Student: The target is a sulfurtransferase TusA family protein from Cyanobacteriota: MPNPDLDLRGVPCPLSFVRAKLYLEQVPTGTQTVLWVDLGEPVEQVPHSLRTDGYGVAVTPAVDYGVLTVQKS

The starting binder is a nanobody, numbered sequentially along its chain: EVQLQESGGGLVQAGGSLRLSCAASGSISKIALWGWYRQAPGKQREVVAVIASGGGTYYVDSVKGRFTISRDNAKNTVYLQMNSLKPEDTAVYYCNVSLTLNRDDGEWGKGTLVTVSS

Modelled complex:
Amino acid sequence: MPNPDLDLRGVPCPLSFVRAKLYLEQVPTGTQTVLWVDLGEPVEQVPHSLRTDGYGVAVTPAVDYGVLTVQKS
Amino acid sequence: EVQLQESGGGLVQAGGSLRLSCAASGSISKIALWGWYRQAPGKQREVVAVIASGGGTYYVDSVKGRFTISRDNAKNTVYLQMNSLKPEDTAVYYCNVSLTLNRDDGEWGKGTLVTVSS
Repeated sequence: MPNPDLDLRGVPCPLSFVRAKLYLEQVPTGTQTVLWVDLGEPVEQVPHSLRTDGYGVAVTPAVDYGVLTVQKS
Repeated sequence: EVQLQESGGGLVQAGGSLRLSCAASGSISKIALWGWYRQAPGKQREVVAVIASGGGTYYVDSVKGRFTISRDNAKNTVYLQMNSLKPEDTAVYYCNVSLTLNRDDGEWGKGTLVTVSS
């Protein structure tokens, strides 16, 4: 199983979104970042919040978590 | 390893102010995120404010404009300035640090009690 750039499984909202945002603020523009989040609230709210902040986000389900591929343009 | 010592809690009347401090010792250069959390009796622990090593901050909506998180790198200490305190701010306040932004990668303080009387 590949490793994510940031693993947020077990981290509830809003902290999951907060950690994702803080991580992404420090990556270079043009970077694609892979996050893992819990199913339920995080897999729905984190992409929504990141898209609101201007990130491109693709969501791919795994068995027990969500995979977010985040583009910082 | 990082060890945490909180201080600054106490009893204060509504409208008052307190400043919480959390002093860290150990491998402080590896800390990615400092945070204050609180737990009221019978409630789940909730995030109050966090500050990242890069300077970014987050506050829960109920404390925005009233609480300020700050860091003093020279003293290896994070502060929570709490103004305009309300009875609903009554809780045990915990300091937390995360070595990275990944899950399960941090240390917790023992907590400091804040009681806000009406």

Every structure and binding effect we discuss is computed, not measured.

The first variant is Ala52Ser + Leu101Tyr. In CDR2, Ala52 rests on the target's Leu22. In CDR3, Leu101 lies against the target's Leu22 and Tyr23, its backbone hydrogen-bonding to Arg19. What happens?

Tutor: It is predicted to bind better, and both substitutions stay. Ser52 still meets Leu22. Tyr101 keeps the old contacts, reaches the target's Leu6 and hydrogen-bonds to Gln26. A larger ring with a polar tip probably suits this partly hydrophobic patch.

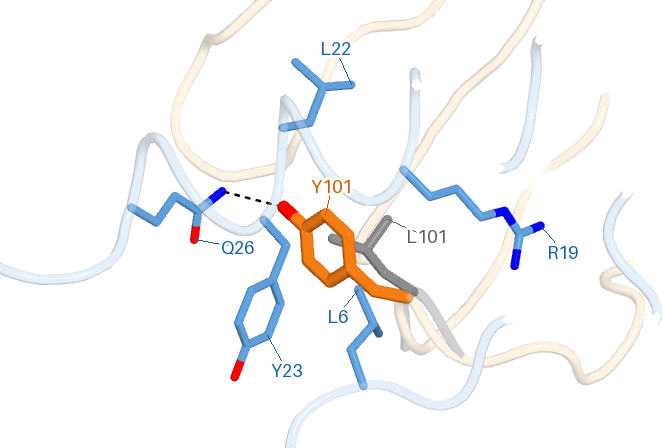
Leu101Tyr, with the old side chain gray, the new one orange, and target residues Leu6, Arg19, Leu22, Tyr23 and Gln26 blue. Dashes in these pictures mark polar contacts in a single prediction; the text follows the consensus of the predictions, so the two can differ.

Student: What about Tyr58Trp + Asn102Ser + Gly106Gln? Tyr58 in CDR2 touches the target's Val18. In CDR3, Asn102 hydrogen-bonds to the target's Asp7 backbone and, through its own backbone, to Arg19; Gly106 has no steady contact.

Tutor: This is a predicted gain, and all three carry forward. Trp58 stays on Val18, Ser102 preserves the hydrogen bonds, and Gln106 grazes Arg19. The binder's Arg103 actually loses some contacts, so the interface offers no clear explanation.

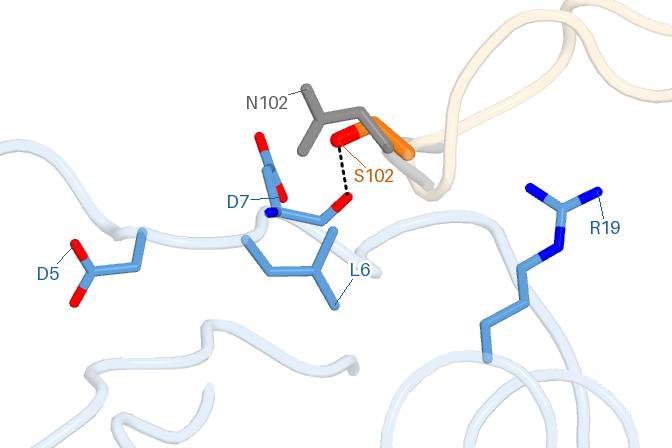
Asn102Ser beside target residues Asp5, Leu6, Asp7 and Arg19.

Student: And Gly56Ser + Tyr101Phe + Gln106Glu? Gly56 in CDR2 skims the target's Leu22 and Glu25, Tyr101 bonds to its Gln26, and Gln106 grazes its Arg19.

Tutor: Predicted binding is much weaker, although Ser56 hydrogen-bonds to Glu25 and Glu106 forms a salt bridge with Arg19. Phe101 keeps the packing but lacks the hydroxyl for Gln26. That loss, or giving up glycine's backbone freedom, may outweigh the new bonds.

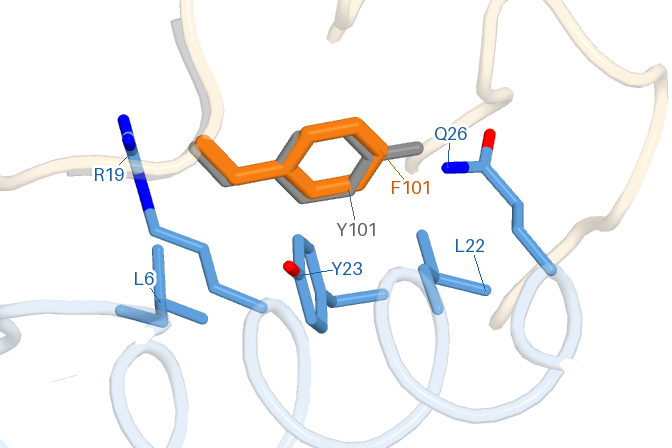
Tyr101Phe among target residues Leu6, Arg19, Leu22, Tyr23 and Gln26.

Student: How does Ser52Ala + Ser53Tyr do? Ser52 sits on the target's Leu22, while Ser53 has no steady partner.

Tutor: It ranks about the same and is not kept. Ala52 still touches Leu22, and Tyr53 finds no lasting contact. The hydroxyl at 52 seems dispensable, which suggests Tyr101 drove the first gain.

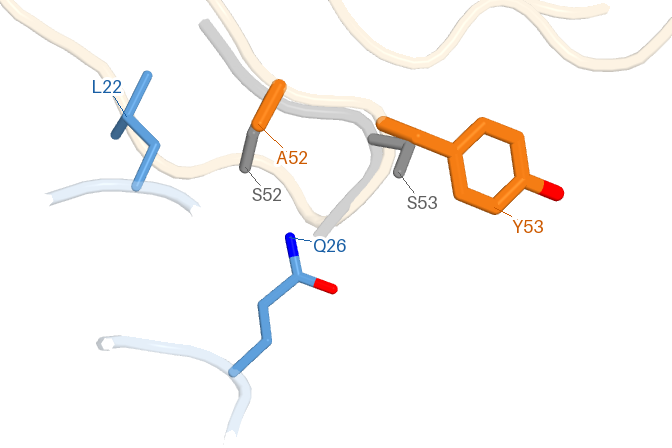
Ser52Ala and Ser53Tyr near target residues Leu22 and Gln26.

Student: Consider Leu33Phe + Gly56Lys + Ser102Arg. Leu33 in CDR1 contacts the target's Arg19 and Leu22, Gly56 skims Leu22 and Glu25, and Ser102 bonds to Asp7 and Arg19.

Tutor: The result is a large predicted loss. Phe33 trades Leu22 for the target's Leu6, and Lys56 lies along Leu22, Glu25 and Gln26. Arg102 only brushes Asp7, and the binder's Ser98 loses its bond to Arg19. The added bulk plausibly disrupts CDR3's hydrogen bonding.

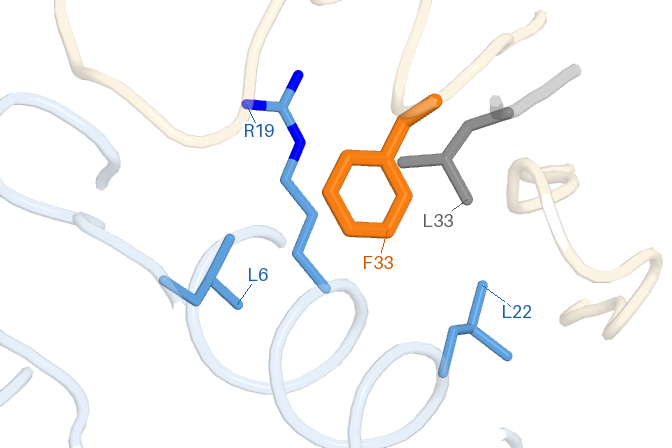
Leu33Phe with target residues Leu6, Arg19 and Leu22.

Student: What of Ser52Gly + Gly54Asp + Ser98Thr + Arg103Lys? Ser52 touches the target's Leu22, and Gly54 grazes its Gln26. In CDR3, Ser98 hydrogen-bonds to the target's Arg19, and Arg103 sits near the like charge of Arg9.

Tutor: It ranks far worse, and the binder can no longer be placed reliably on the target. Without trustworthy contacts, the cause remains open.

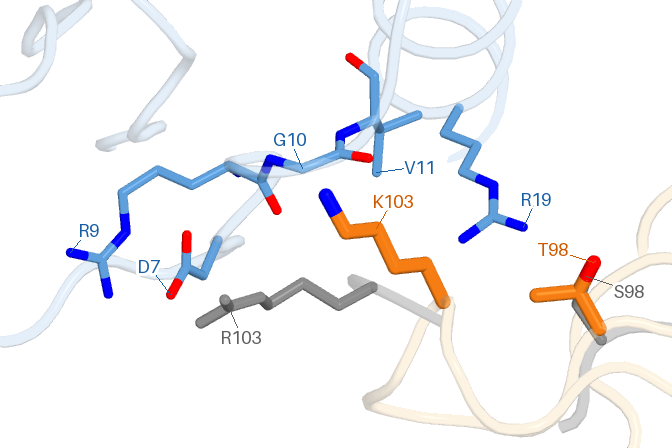
Arg103Lys and Ser98Thr, overlaid on the earlier design's pose, with target residues Asp7, Arg9, Gly10, Val11 and Arg19.

Student: Then Ser53Thr + Ser102Val? Ser53 has no regular contact, and Ser102 bonds to the target's Asp7 and Arg19.

Tutor: The pair is predicted to be very damaging. Thr53 just reaches the target's Gln26, while Val102 loses the hydrogen bonds and merely brushes Leu6. Asparagine and serine both held those bonds, unlike arginine and valine, so position 102 appears to need a compact polar residue.

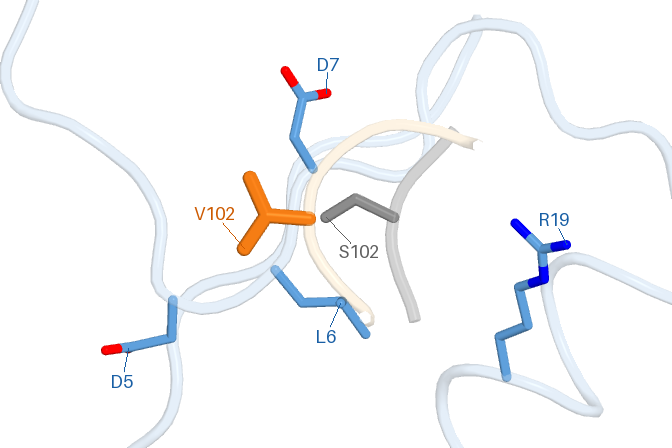
Ser102Val beside target residues Asp5, Leu6, Asp7 and Arg19.

Student: How about Gly54Tyr + Thr57Trp + Trp58Ile, all in CDR2? Gly54 grazes the target's Gln26, Thr57 skims Lys21 and Leu22, and Trp58 covers Val18.

Tutor: It is predicted to bind far worse, with no dependable pose. Perhaps isoleucine cannot replace the broad ring over Val18, or tryptophan crowds position 57.

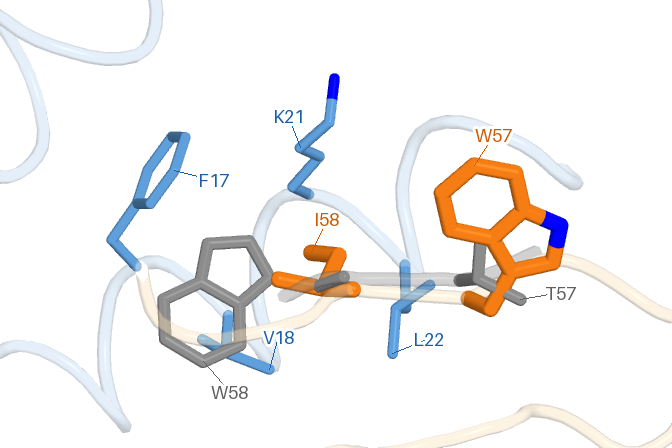
Trp58Ile and Thr57Trp near target residues Phe17, Val18, Lys21 and Leu22.

Student: And Leu33Ala + Tyr101Leu? Both old residues contact the target's Arg19 and Leu22, and Tyr101 also reaches Leu6, Tyr23 and Gln26.

Tutor: That brings a large predicted loss and an uncertain placement. The starting design managed with Leu101, so shrinking both side chains together may leave too little against the target's helix.

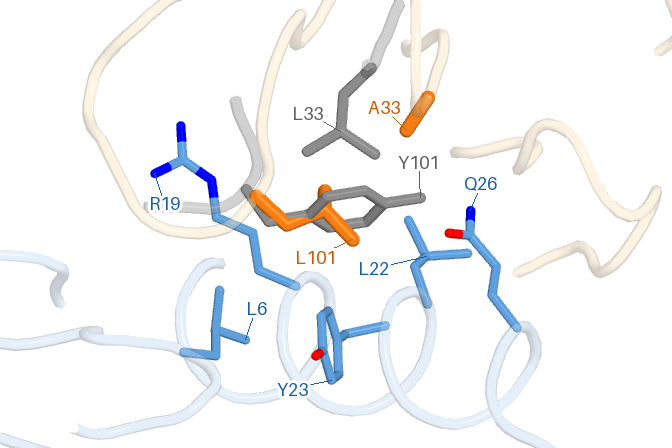
Tyr101Leu and Leu33Ala with target residues Leu6, Arg19, Leu22, Tyr23 and Gln26.

Student: What about Leu33Val + Gly56Arg + Tyr101Gln? Leu33 and Tyr101 both press on the target's Leu22, which Gly56 only skims.

Tutor: It ranks far worse, and no convincing complex emerges. Reduced hydrophobic cover around Leu22 is one possibility, though Arg56 could also be responsible.

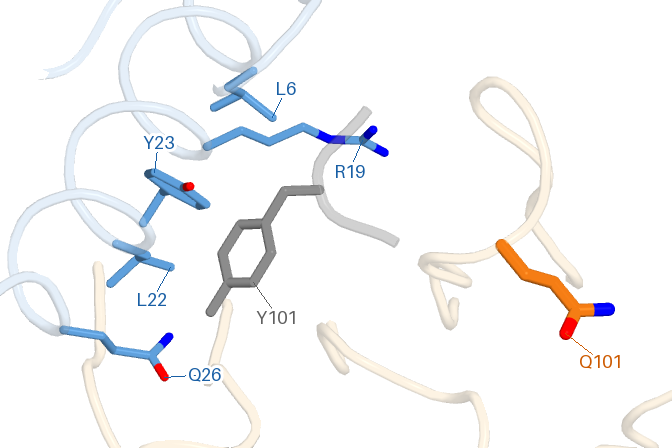
Tyr101Gln, overlaid on the earlier design's pose, with target residues Leu6, Arg19, Leu22, Tyr23 and Gln26.

Student: Take Gly54Tyr + Asn96Trp. Gly54 grazes the target's Gln26, and Asn96, at the base of CDR3, has no steady contact.

Tutor: Predicted binding is stronger, making this the best design so far. Tyr54 rests on Gln26, and Trp96 lies against the target's Leu15 and Arg19, taking over Leu15 from the binder's framework Tyr37 and Val47. The binder's Thr100 and Arg103 gain backbone bonds to Arg19 and Asp7, respectively. The broad indole probably suits leucine and arginine's hydrocarbon stem, though neither substitution is isolated.

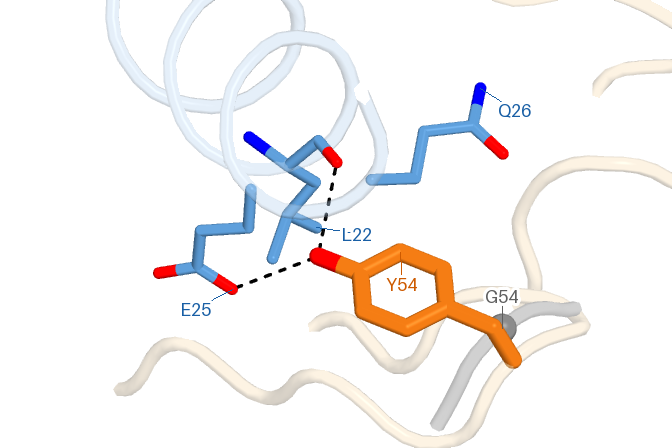
Gly54Tyr near target residues Leu22, Glu25 and Gln26.

Student: How does Leu33Ile + Tyr54Glu + Thr100Ser + Tyr101Phe fare? Leu33 touches the target's Leu22 and Tyr54 its Gln26. Thr100 and Tyr101 make backbone bonds to Arg19, with Tyr101 also covering Leu6, Leu22 and Tyr23.

Tutor: It is predicted to bind much worse. The new residues keep those contacts, but the binder's Val50 leaves the target's Val18 and Leu22, and Ser102 loses its bond to Asp7. Glu54 might also be repelled by the target's Glu25. The Tyr101 bond to Gln26 was already absent, so it cannot explain this loss.

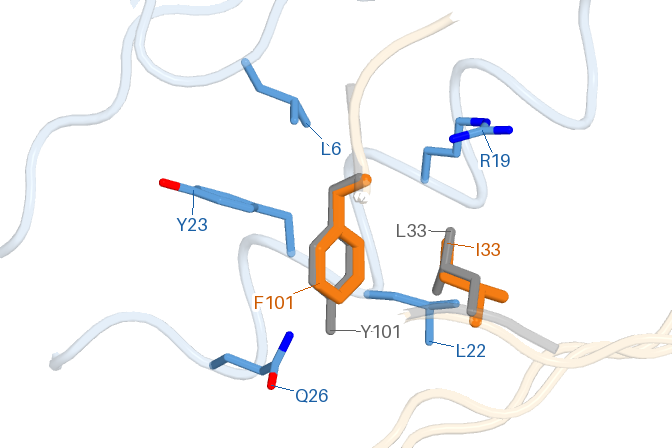
Tyr101Phe and Leu33Ile with target residues Leu6, Arg19, Leu22, Tyr23 and Gln26.

Student: And Tyr54Pro + Ser98Ala + Thr100Ser? Tyr54 rests on the target's Gln26, while Ser98 and the Thr100 backbone bond to its Arg19.

Tutor: This ranks worse. Pro54 and Ala98 only brush their partners, Ser100 keeps the backbone bond, and the binder's Tyr101 regains its bond to Gln26. The thinner contacts could matter, as could losing threonine's methyl.

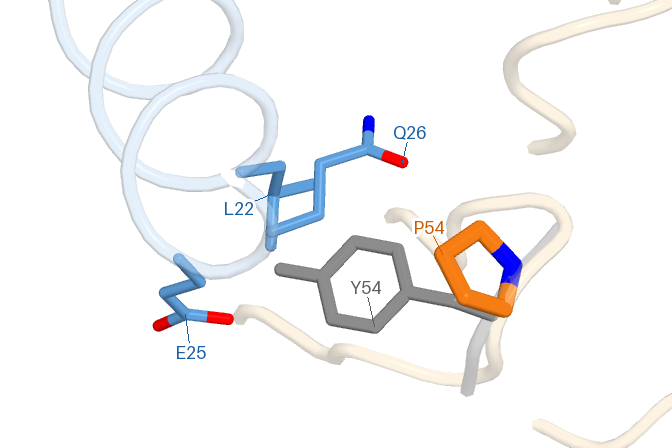
Tyr54Pro near target residues Leu22, Glu25 and Gln26.

Student: What of Leu33Tyr + Tyr54Asp + Trp58Ser + Ser98Ile? On the target, Leu33 meets Leu22, Tyr54 meets Gln26, Trp58 covers Pro14 and Val18, and Ser98 bonds to Arg19.

Tutor: Predicted binding is far weaker, with no credible pose. Stripping the ring from hydrophobic Pro14 and Val18 is a plausible cause, among several.

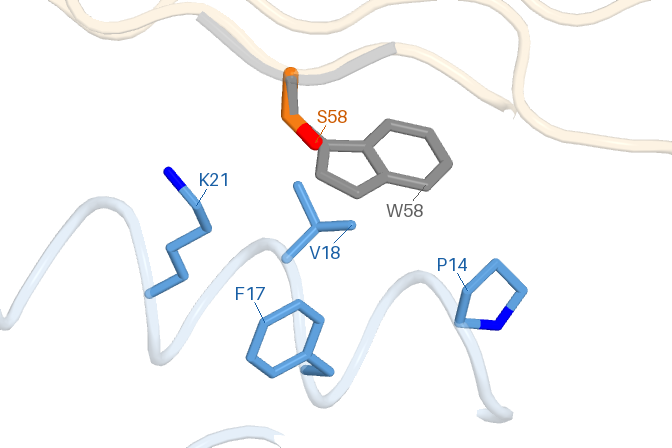
Trp58Ser, overlaid on the earlier design's pose, with target residues Pro14, Phe17, Val18 and Lys21.

Student: Consider Trp34Met + Tyr54Pro + Ser98Ala + Asp104Gly. Trp34 in CDR1 and Asp104 in CDR3 have no steady contacts; Tyr54 rests on the target's Gln26, and Ser98 bonds to its Arg19.

Tutor: The combination is predicted to be advantageous, and all four are kept. Met34 and Gly104 make no lasting contact, and Pro54 and Ala98 again only brush the target. The binder's Thr57 gains a backbone bond to Lys21, Tyr101 bonds to Gln26, and Ser102 settles against Asp7. Pro54 and Ala98 also appeared in a variant that ranked worse, so the difference lies in retaining Thr100, adding Met34 and Gly104, or both, perhaps through loop shape.

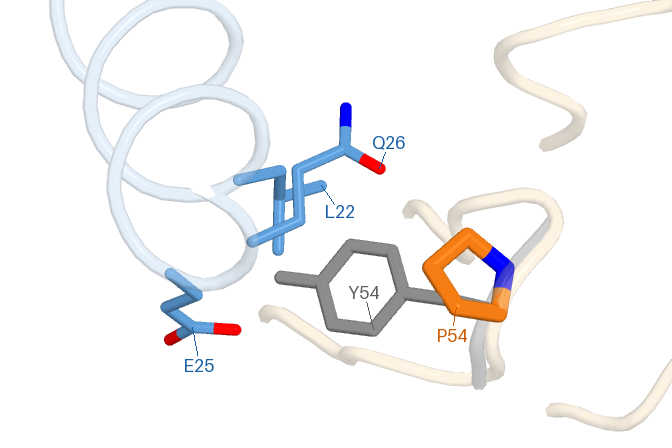
Tyr54Pro with target residues Leu22, Glu25 and Gln26.

Student: How about Ser52Glu + Arg103Phe? Ser52 touches the target's Leu22. Arg103 lies against its Asp7 and Arg9, with a salt bridge and a backbone hydrogen bond to Asp7.

Tutor: This gives a large predicted loss, and the pose becomes unreliable. Phenylalanine cannot form that salt bridge, and glutamate would put a charge beside leucine; either could be costly.

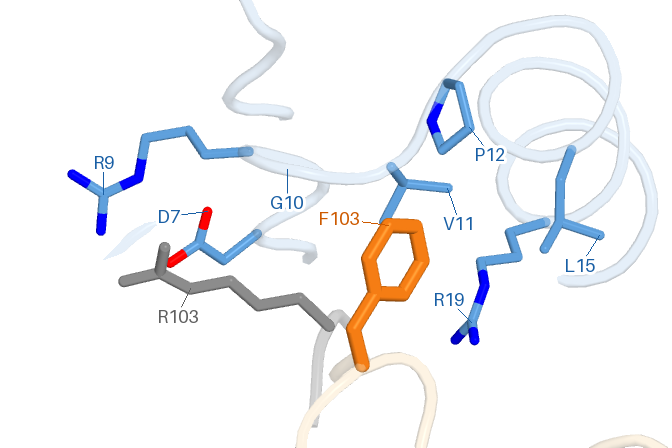
Arg103Phe, overlaid on the earlier design's pose, with target residues including Asp7, Arg9, Val11 and Arg19.

Student: And Val50Pro + Gly56Ile + Trp96Leu + Tyr101Phe? On the target, Val50 in CDR2 contacts Val18 and Leu22, Gly56 skims Leu22 and Glu25, Trp96 covers Leu15 and Arg19, and Tyr101 bonds to Gln26.

Tutor: It ranks far worse. Pro50 keeps its contacts and Ile56 adds some, but Leu96 leaves Leu15 and scarcely reaches Arg19. Phe101 loses the Gln26 bond, and the binder's Leu33 and Ser52 slip off Leu22. Weakened hydrophobic packing seems a likely contributor.

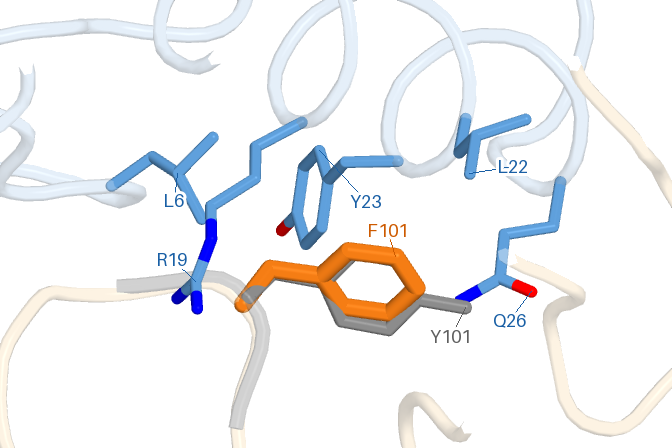
Tyr101Phe among target residues Leu6, Arg19, Leu22, Tyr23 and Gln26.

Student: Which design is best overall?

Tutor: The one carrying Trp34Met + Ala52Ser + Gly54Pro + Tyr58Trp + Asn96Trp + Ser98Ala + Leu101Tyr + Asn102Ser + Asp104Gly + Gly106Gln. It is predicted to bind far better than the start, with a confidently modelled interface: EVQLQESGGGLVQAGGSLRLSCAASGSISKIALMGWYRQAPGKQREVVAVISSPGGTWYVDSVKGRFTISRDNAKNTVYLQMNSLKPEDTAVYYCWVALTYSRGDQEWGKGTLVTVSS

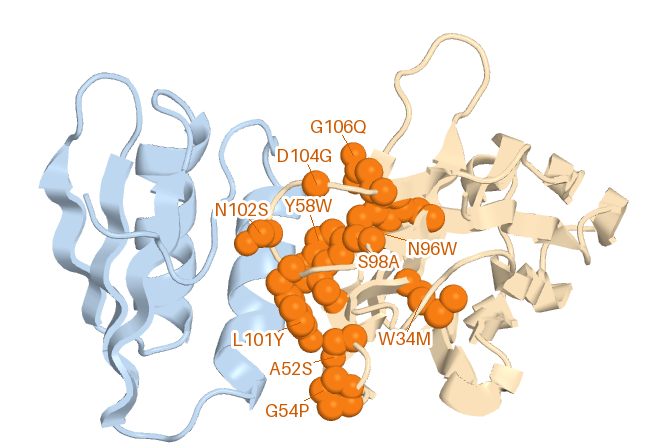
The final complex, with the target pale blue, the binder pale orange, and side chains that differ from the start as orange spheres.

Student: So what does this target want from a binder?

Tutor: The predictions favor hydrophobic cover along its helical face: the binder's Trp58 over Pro14 and Val18, Trp96 over Leu15 and Arg19, and Leu33, Val50 and a small residue at 52 around Leu22. They favor tyrosine at 101, spanning the target's Leu6, Leu22, Tyr23 and Gln26.

They also favor polar anchoring. The binder's backbone at 100 to 102 and its Gln106 hydrogen-bond to the target's Arg19, while a compact polar residue at 102 and arginine at 103 hold Asp7.

They disfavor replacing the binder's Leu33, Gly56, Tyr101 or Arg103, removing the ring at 58, and putting a bulky or hydrophobic residue at 102. Each of those changes came with others, so individual blame is uncertain, but added contacts elsewhere did not make up for the predicted losses.